Scientist: The target is 4-carboxymuconolactone decarboxylase from Hyphomicrobiales, possibly one domain of it, with this sequence: MRRLIGENNYRERSEHVRSFGAELQEVAEQFVFEEVWMREGLDWRSRSLLCLGALTARGMWRPLRLHLHGAFNNGLTETEIREAIIHLAVYCGFPNASEANHVVEQVLAERRRPEPDAKE
The binder we start from is an 85-residue minibinder: SPVVEALIFVRFHGGDMSREELEELLAEVGEEMERLEEEIKDIRERIERSKDEKERERLEKELKAVQLEWYKLMFLYQAVEDVLQ

Structure prediction before any mutation:
Amino acid sequence: MRRLIGENNYRERSEHVRSFGAELQEVAEQFVFEEVWMREGLDWRSRSLLCLGALTARGMWRPLRLHLHGAFNNGLTETEIREAIIHLAVYCGFPNASEANHVVEQVLAERRRPEPDAKE
Amino acid sequence: SPVVEALIFVRFHGGDMSREELEELLAEVGEEMERLEEEIKDIRERIERSKDEKERERLEKELKAVQLEWYKLMFLYQAVEDVLQ
């Protein structure tokens, strides 16, 4: 991260964030990642499905795209994702389910991209 | 967490970053996410084939740590995209 935005630039802007009370928000966000997702009462596949459902219902297509990558990383299959979208059509309506399916196709294409430097 | 700190930095100061800086950051975050995705896939295959419960437990802890880091990067990726719009 420091290398991406420069050492001095990172240091100065980090101090600004902390001086405007963002230290509290940083702690809260770390708590969410480490405490909520790490809870054992619900597995990560199920947590991913909840995220997909909520994002589809709200029409949040850019976050949905990223969470679909997460769902595949958490072990959901293409078949399971398509079944989830079909199920959501009943509760979210066909326009939202249709758009979610379009996002699924986009994610599948992104994950099938060849590695640029593989075996060259 | 350096990634969470970077996330806050982008949320508060991303508007002061050039488009070139943001696009470079987005590319670097994306590359790290892809690297972690490959690691996740490898760990999952090792868990599925493991017959040693102690090794499987260790691998499952490692998997969750890598998955959590991937999610932190995903939120950073989203924050950078939001600024670029």
């Amino acid at each position: 991260m420091r290398r991406l935005i420069g050492e001095n630039n990172y240091r100065e802007r980090s101090e600004h964030v902390r001086s405007f009370g963002a230290e509290l928000q940083e702690v809260a966000e770390q708590f969410v990642f480490e405490e909520v997702w790490m809870r054992e009462g619900l597995d990560w596949r199920s947590r991913s499905l909840l995220c997909l459902g909520a994002l589809t219902a709200r029409g949040m297509w850019r976050p949905l795209r990223l969470h679909l990558h997460g769902a595949f990383n958490n072990g959901l299959t293409e078949t399971e994702i398509r079944e989830a979208i079909i199920h959501l059509a009943v509760y979210c309506g066909f326009p939202n389910a249709s758009e979610a399916n379009h996002v699924v196709e986009q994610v599948l294409a992104e994950r099938r991209r060849p590695e640029p430097d593989a075996k060259e | 967490s350096p990634v969470v700190e970077a996330l806050i930095f982008v949320r508060f100061h991303g508007g002061d970053m050039s488009r070139e800086e943001l696009e470079e950051l987005l590319a670097e975050v994306g590359e790290e996410m892809e690297r972690l995705e490959e690691e996740i896939k490898d760990i999952r295959e090792r868990i599925e084939r493991s017959k040693d419960e102690k090794e499987r437990e260790r691998l499952e802890k490692e998997l969750k740590a890598v998955q959590l880091e991937w999610y932190k990067l995903m939120f950073l990726y989203q924050a950078v995209e939001d600024v670029l719009q």
Every structure and every effect on binding discussed here is computed, not measured at the bench. The first candidate carries R11A+E21D, with R11 on the binder's helix 1 and E21 on helix 2. How does it do?

Colleague: It comes out behind in the prediction, so the starting design remains the current lead. Neither position explains that directly, because R11 and E21 have no steady contact with the target before the change, and A11 and D21 have none after it. The visible losses are elsewhere on helix 1: A6 no longer rests on target M1, F9 leaves target Y10, and H13 leaves target R13. The contacts don't show why, and the two mutations can't be separated here.

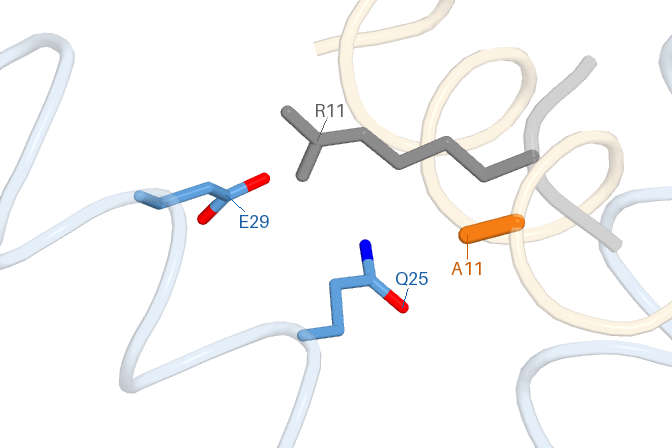
Close-up of R11A, with the old side chain in gray, the new one in orange and target residues Q25 and E29 in blue. The close-ups each come from a single predicted structure, whose polar contacts are dashed; the text counts only contacts that most of the models share.

Scientist: Next is E37T, on helix 2. It swaps a long acid for a small, neutral, polar residue. What happens?

Colleague: E37T is predicted to improve binding, and it becomes the current lead. E37 lies against target N73 and forms a salt bridge with target R111. T37 gives up that salt bridge and hydrogen-bonds to N73 instead. F9 and L68 also lose contacts, with target Y10 and E34. A plausible reading is that a compact polar group suits N73 well enough to outweigh the lost charge pair.

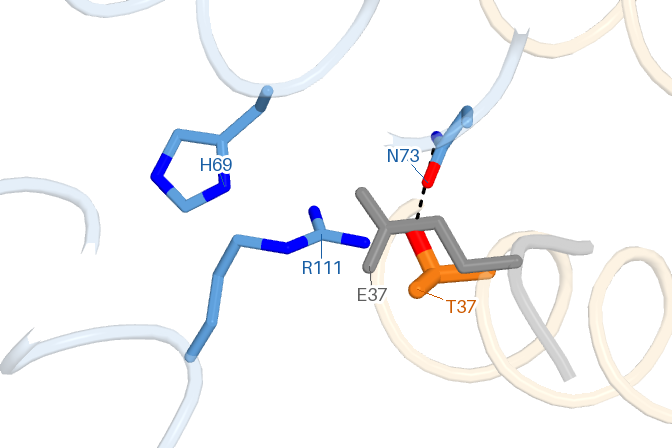
Close-up of E37T, with target residues H69, N73 and R111 drawn.

Scientist: If position 37 sits near both N73 and R111, what about a long basic residue there, T37K?

Colleague: That candidate comes out behind in the prediction, and T37 stays. The hydrogen bond to N73 disappears, leaving K37 with only marginal contact to N73 and R111. Nearby, the binder's R44 loses its hydrogen bond to the backbone of N73 and its contact with target N74. Lysine and R111 are both positively charged, which probably makes this a poor place for lysine.

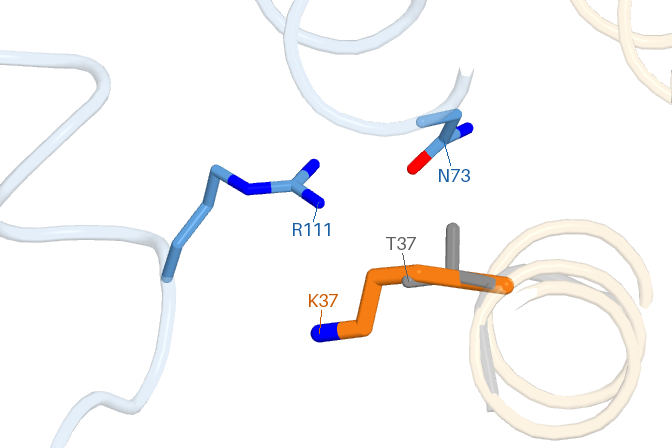
Close-up of T37K, with target residues N73 and R111 drawn.

Scientist: Now L68I, on helix 3. It keeps the side chain greasy but changes its shape.

Colleague: There is essentially no predicted change, and the mutation is not carried forward. L68 sits against target F33 and W44, while I68 keeps W44 and touches E34 and M38 in place of F33. Small shifts on helix 1 go both ways: F12 picks up target E23, for example, while F9 loses target R13. Leucine and isoleucine are similar in size and both hydrophobic, so this patch probably accepts either.

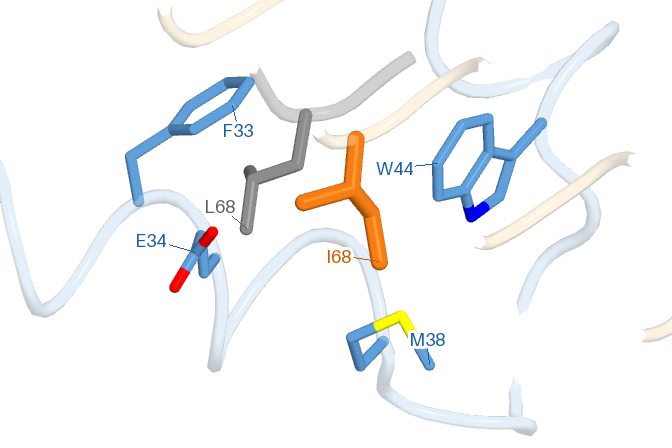
Close-up of L68I, with target residues F33, E34, M38 and W44 drawn.

Scientist: Let's return to R11A, this time alone and on the current lead with T37.

Colleague: On its own, R11A is predicted to impair binding, so R11 stays. In this lead the arginine forms a salt bridge with target E29, and A11 has no steady contact at all. The binder's I8 also loses its contact with target E26. The likely reason is simple: alanine can't replace a positive charge facing an acidic residue.

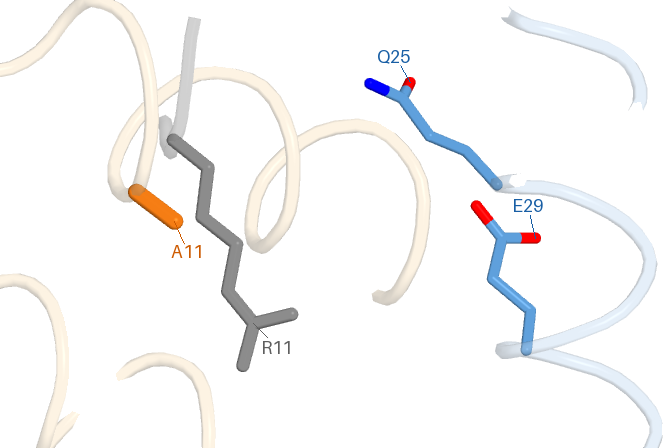
Close-up of R11A in the lead carrying T37, with target residues Q25 and E29 drawn.

Scientist: E5T is also on helix 1, and it removes a negative charge. Does that matter?

Colleague: Hardly, according to the prediction: the candidate is level with the current lead, which keeps E5. The glutamate sits near target E26, an unfavorable pairing of two negative charges, and T5 makes no steady contact. Any relief from removing that repulsion may be offset by losses elsewhere, since H13 gives up target H16 and Y71 gives up a hydrogen bond to target S48.

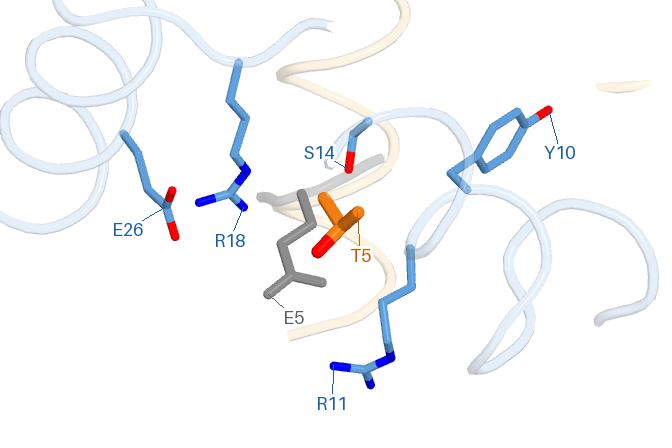
Close-up of E5T, with target residues Y10, R11, S14, R18 and E26 drawn.

Scientist: What about L7D, two residues along, where a greasy side chain becomes an acid?

Colleague: This one is also a near tie in the prediction, and L7 is retained. L7 has only a light contact with target E29, and D7 has an equally light one with target Q30. H13 loses target H16 here as well. With so little contact at position 7 in this lead, even a large change in polarity probably has little to act on.

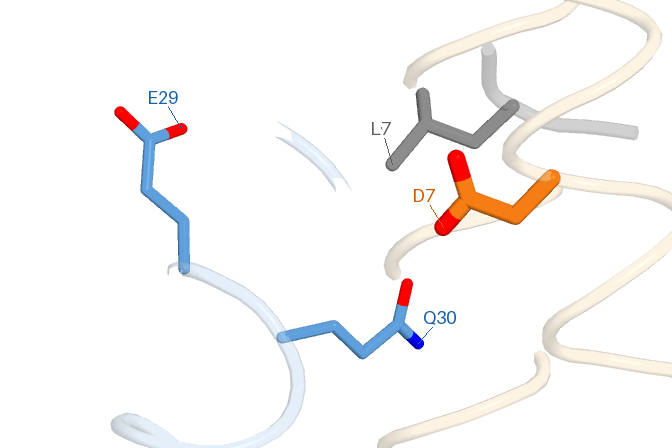
Close-up of L7D, with target residues E29 and Q30 drawn.

Scientist: The next candidate combines three mutations: V4L on helix 1, with I40F and R44A on helix 2.

Colleague: It comes out far behind in the prediction, and none of the three is kept. V4 only grazes target E26, E29 and Q30, whereas L4 lies against target F31 in a shifted pose. F40 still rests on N73, just as I40 does. R44 hydrogen-bonds to the backbone of N73 and N74, and A44 has no steady contact. Losing those polar contacts may contribute, but three mutations and a moved binder leave the blame unassigned.

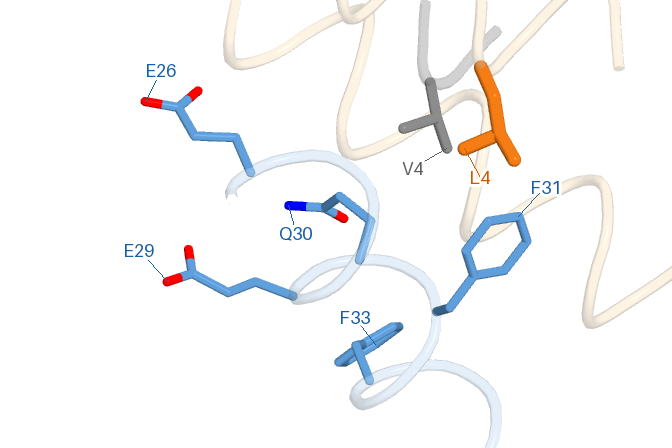
Close-up of V4L, with target residues E26, E29, Q30, F31 and F33 drawn.

Scientist: Position 44 comes up again in R44H+F75W, which also enlarges an aromatic residue on helix 3.

Colleague: Together they are predicted to improve binding, and both enter the current lead. H44 keeps a hydrogen bond to the backbone of N73, though it gives up R44's contacts with N74. W75 stays against target F33, where F75 was. The listed contacts don't account for the gain. Tryptophan's larger aromatic surface may help beside F33, but the pair isn't tested separately.

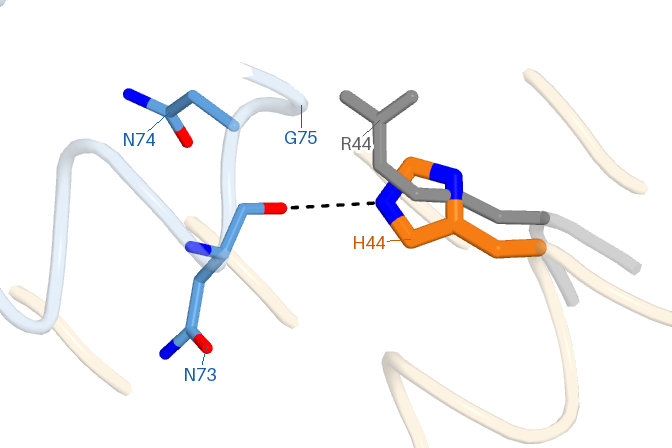
Close-up of R44H, with target residues N73, N74 and G75 drawn.

Scientist: Then V4N+F9Y+Q67G: two changes on helix 1, and one on helix 3 that removes a side chain altogether.

Colleague: This candidate comes out ahead in the prediction, and all three mutations are carried forward. V4 has no steady contact in the previous lead, while N4 hydrogen-bonds to target Q30 and E34. Position 9 is without steady contact either way. Q67 loses its hydrogen bonds to N73 and N74 and its packing against W44, leaving G67 only a faint contact with W44. The binder also shifts, bringing I8 onto target V27, F12 onto target A22, and Q85 into a hydrogen bond with target R62. The polar N4 probably suits its polar neighbors, but the gain belongs to the set.

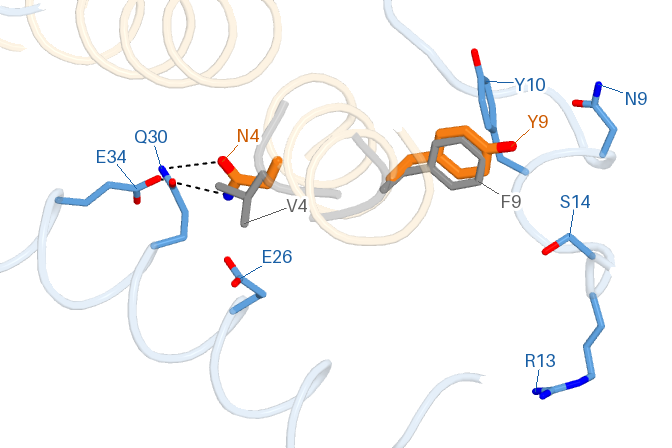
Close-up of V4N and F9Y, with target residues N9, Y10, R13, S14, E26, Q30 and E34 drawn.

Scientist: Y71H changes an aromatic residue in the middle of helix 3. How does it fare?

Colleague: It is predicted to impair binding, so Y71 stays. The tyrosine lies against target W37 and W44 and hydrogen-bonds to N74. H71 keeps W37 and reaches F33, but loses W44 and N74. The pose moves, and N4 loses its contacts with Q30 and E34, despite new helix 1 contacts with target Y10, R11 and V17. Histidine's smaller ring probably can't cover the tryptophans and reach N74 as tyrosine does.

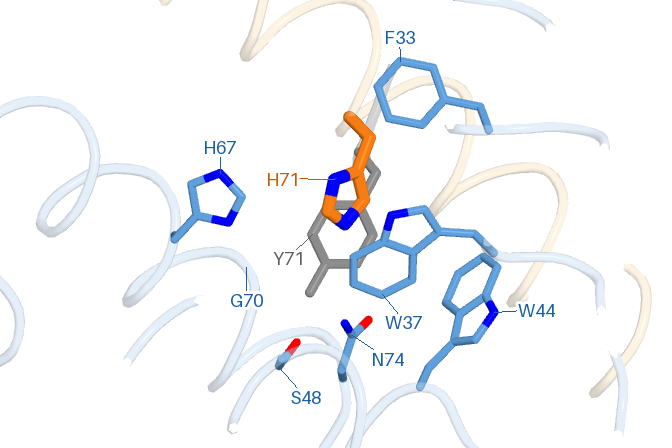
Close-up of Y71H, with target residues F33, W37, W44, S48, H67, G70 and N74 drawn.

Scientist: Now F12E+M74W, one mutation on helix 1 and one on helix 3.

Colleague: The pair falls far behind in the prediction, and neither is adopted. In the current lead, F12 rests on target A22, E23 and E26, and M74 on target L66 and H67. The model finds no reliable placement for the double mutant, so there are no new contacts to compare. Putting a glutamate near two target glutamates is a likely problem, but the share due to M74W is unknown.

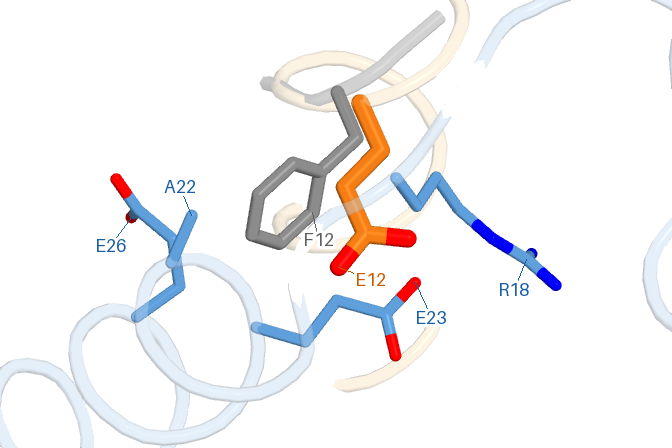
Close-up of F12E, with the variant laid onto the earlier design's pose and target residues R18, A22, E23 and E26 drawn.

Scientist: Next, Y9V+E28L+Y71F. The last of these keeps the aromatic ring and drops only the hydroxyl.

Colleague: The trio comes out behind in the prediction, and the current lead is unchanged. F71 still lies against W37 but loses W44 and the hydrogen bond to N74. Position 9 again has no steady contact, and E28's slight touch on target R3 and L4 vanishes with L28. N4, L7 and F12 each lose a contact too. The missing hydroxyl is a reasonable suspect, since phenylalanine can't make that hydrogen bond, though the other two mutations may contribute.

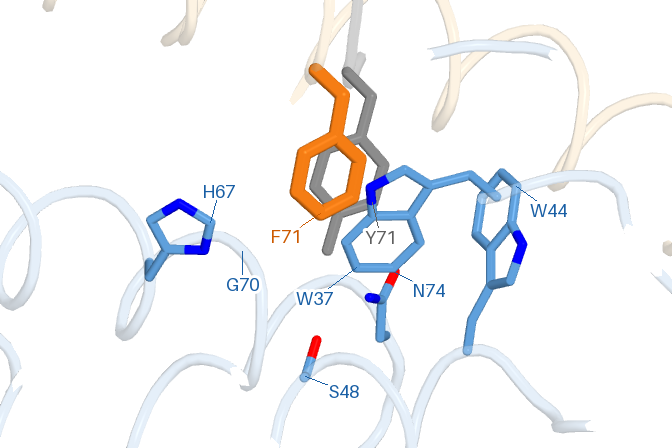
Close-up of Y71F, with target residues W37, W44, S48, H67, G70 and N74 drawn.

Scientist: L7K+L68S makes two greasy positions polar. What does the prediction say?

Colleague: Binding is predicted to be impaired, and both leucines stay. In this lead L7 rests on Q30, while K7 only brushes E29. L68 sits against E34 and M38, and S68 contacts F33 instead. The pose shifts, costing N4 its hydrogen bonds to Q30 and E34, and I8 its contact with V27. Serine is probably too small and polar to fill leucine's place, but the two mutations aren't separated.

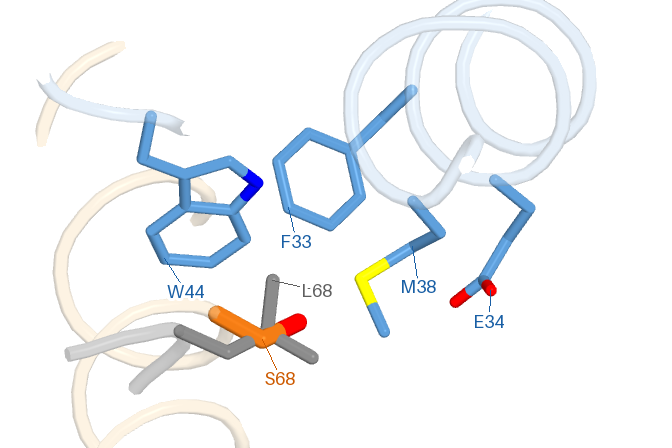
Close-up of L68S, with target residues F33, E34, M38 and W44 drawn.

Scientist: P2D+V29I+G67N puts a side chain back at position 67. Does that help?

Colleague: No, the candidate comes out behind in the prediction, and G67 remains. N67 does gain contact with W44 and a hydrogen bond to N74, and Y71 adds one to S48. Yet N4 loses its contacts with Q30 and E34. D2 and I29 have no steady contact, and V29 had only a slight one with L4. The new contacts at 67 may come at the expense of those around N4, though the other mutations cloud that reading.

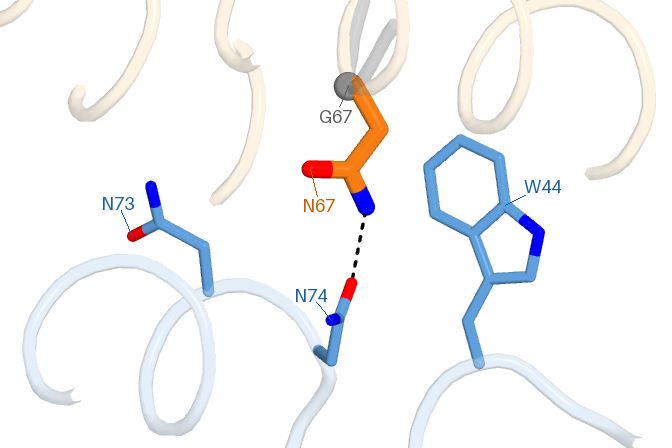
Close-up of G67N, with target residues W44, N73 and N74 drawn.

Scientist: And F12N+K72H, one on helix 1 and one on helix 3?

Colleague: The prediction puts it about level with the current lead, so neither mutation is taken up. F12's broad contact with A22, E23 and E26 shrinks to a light touch on E23 from N12. K72 rests against E34, and H72 hydrogen-bonds to it. N4 loses its hydrogen bonds, and R11 its contact with E26. The new bond to E34 may offset some of these losses, but the pair can't show how much.

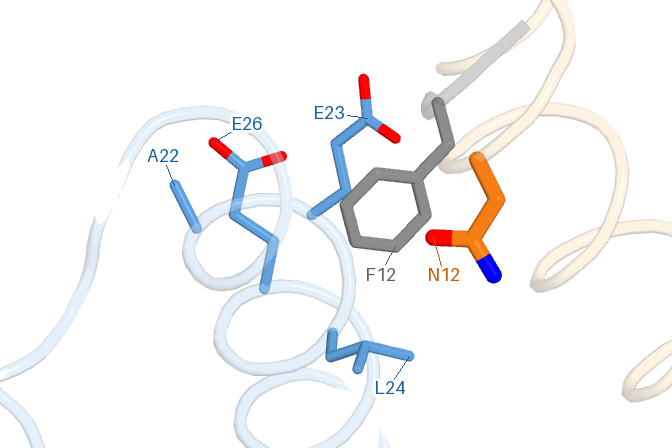
Close-up of F12N, with target residues A22, E23, L24 and E26 drawn.

Scientist: So which design ends up on top, and what does it carry?

Colleague: The best is the lead with V4N, F9Y, E37T, R44H, Q67G and F75W, predicted to bind far better than the starting design. Its sequence is: SPVNEALIYVRFHGGDMSREELEELLAEVGEEMERLTEEIKDIHERIERSKDEKERERLEKELKAVGLEWYKLMWLYQAVEDVLQ

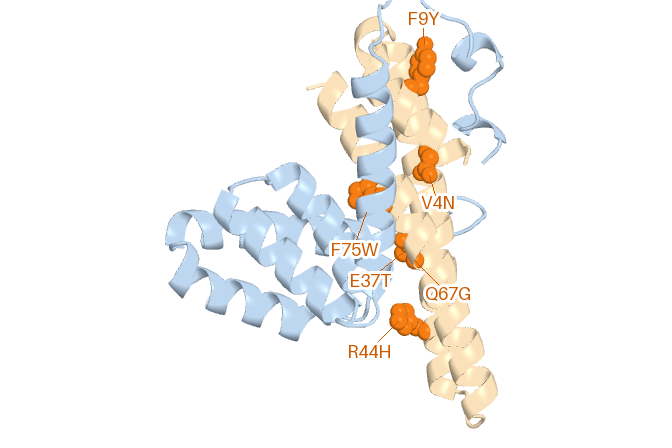
The whole final complex, with the target in pale blue, the binder in pale orange and the side chains that differ from the start as orange spheres.

Scientist: What does this target want from a binder, then?

Colleague: On helix 3, the predictions favor a broad greasy and aromatic face. Y71 is the clearest case: it combines ring contact with W37 and W44 and a hydrogen bond to N74, and both replacements tried there come with a loss. W75 covers Q30, F33 and W37. Position 68 accepts leucine or isoleucine, while serine appears only in a losing pair. W70, M74, Y77 and Q78 line target residues P63 to G70, but that stretch is hardly tested.

Scientist: And the other two helices?

Colleague: On helix 2, position 37 favors a small neutral residue that hydrogen-bonds to N73; both charged residues tried there do worse. Position 44 seems to want a side chain that can hydrogen-bond to the backbone of N73, although its mutations were always tested in company. On helix 1, keep a positive charge at 11, facing E26 and E29. Asparagine at 4 looks useful beside Q30 and E34, again with shared credit.

Scientist: What should a designer avoid?

Colleague: The predictions argue against removing R11, charging position 37, or trimming Y71. An acid at 12, near E23 and E26, also looks risky, though asparagine there, paired with K72H, costs nothing overall. Positions 5 and 7 tolerated single changes in an earlier lead, so they seem less critical. And a new contact is no guarantee: G67N gains a hydrogen bond, yet its candidate still falls behind.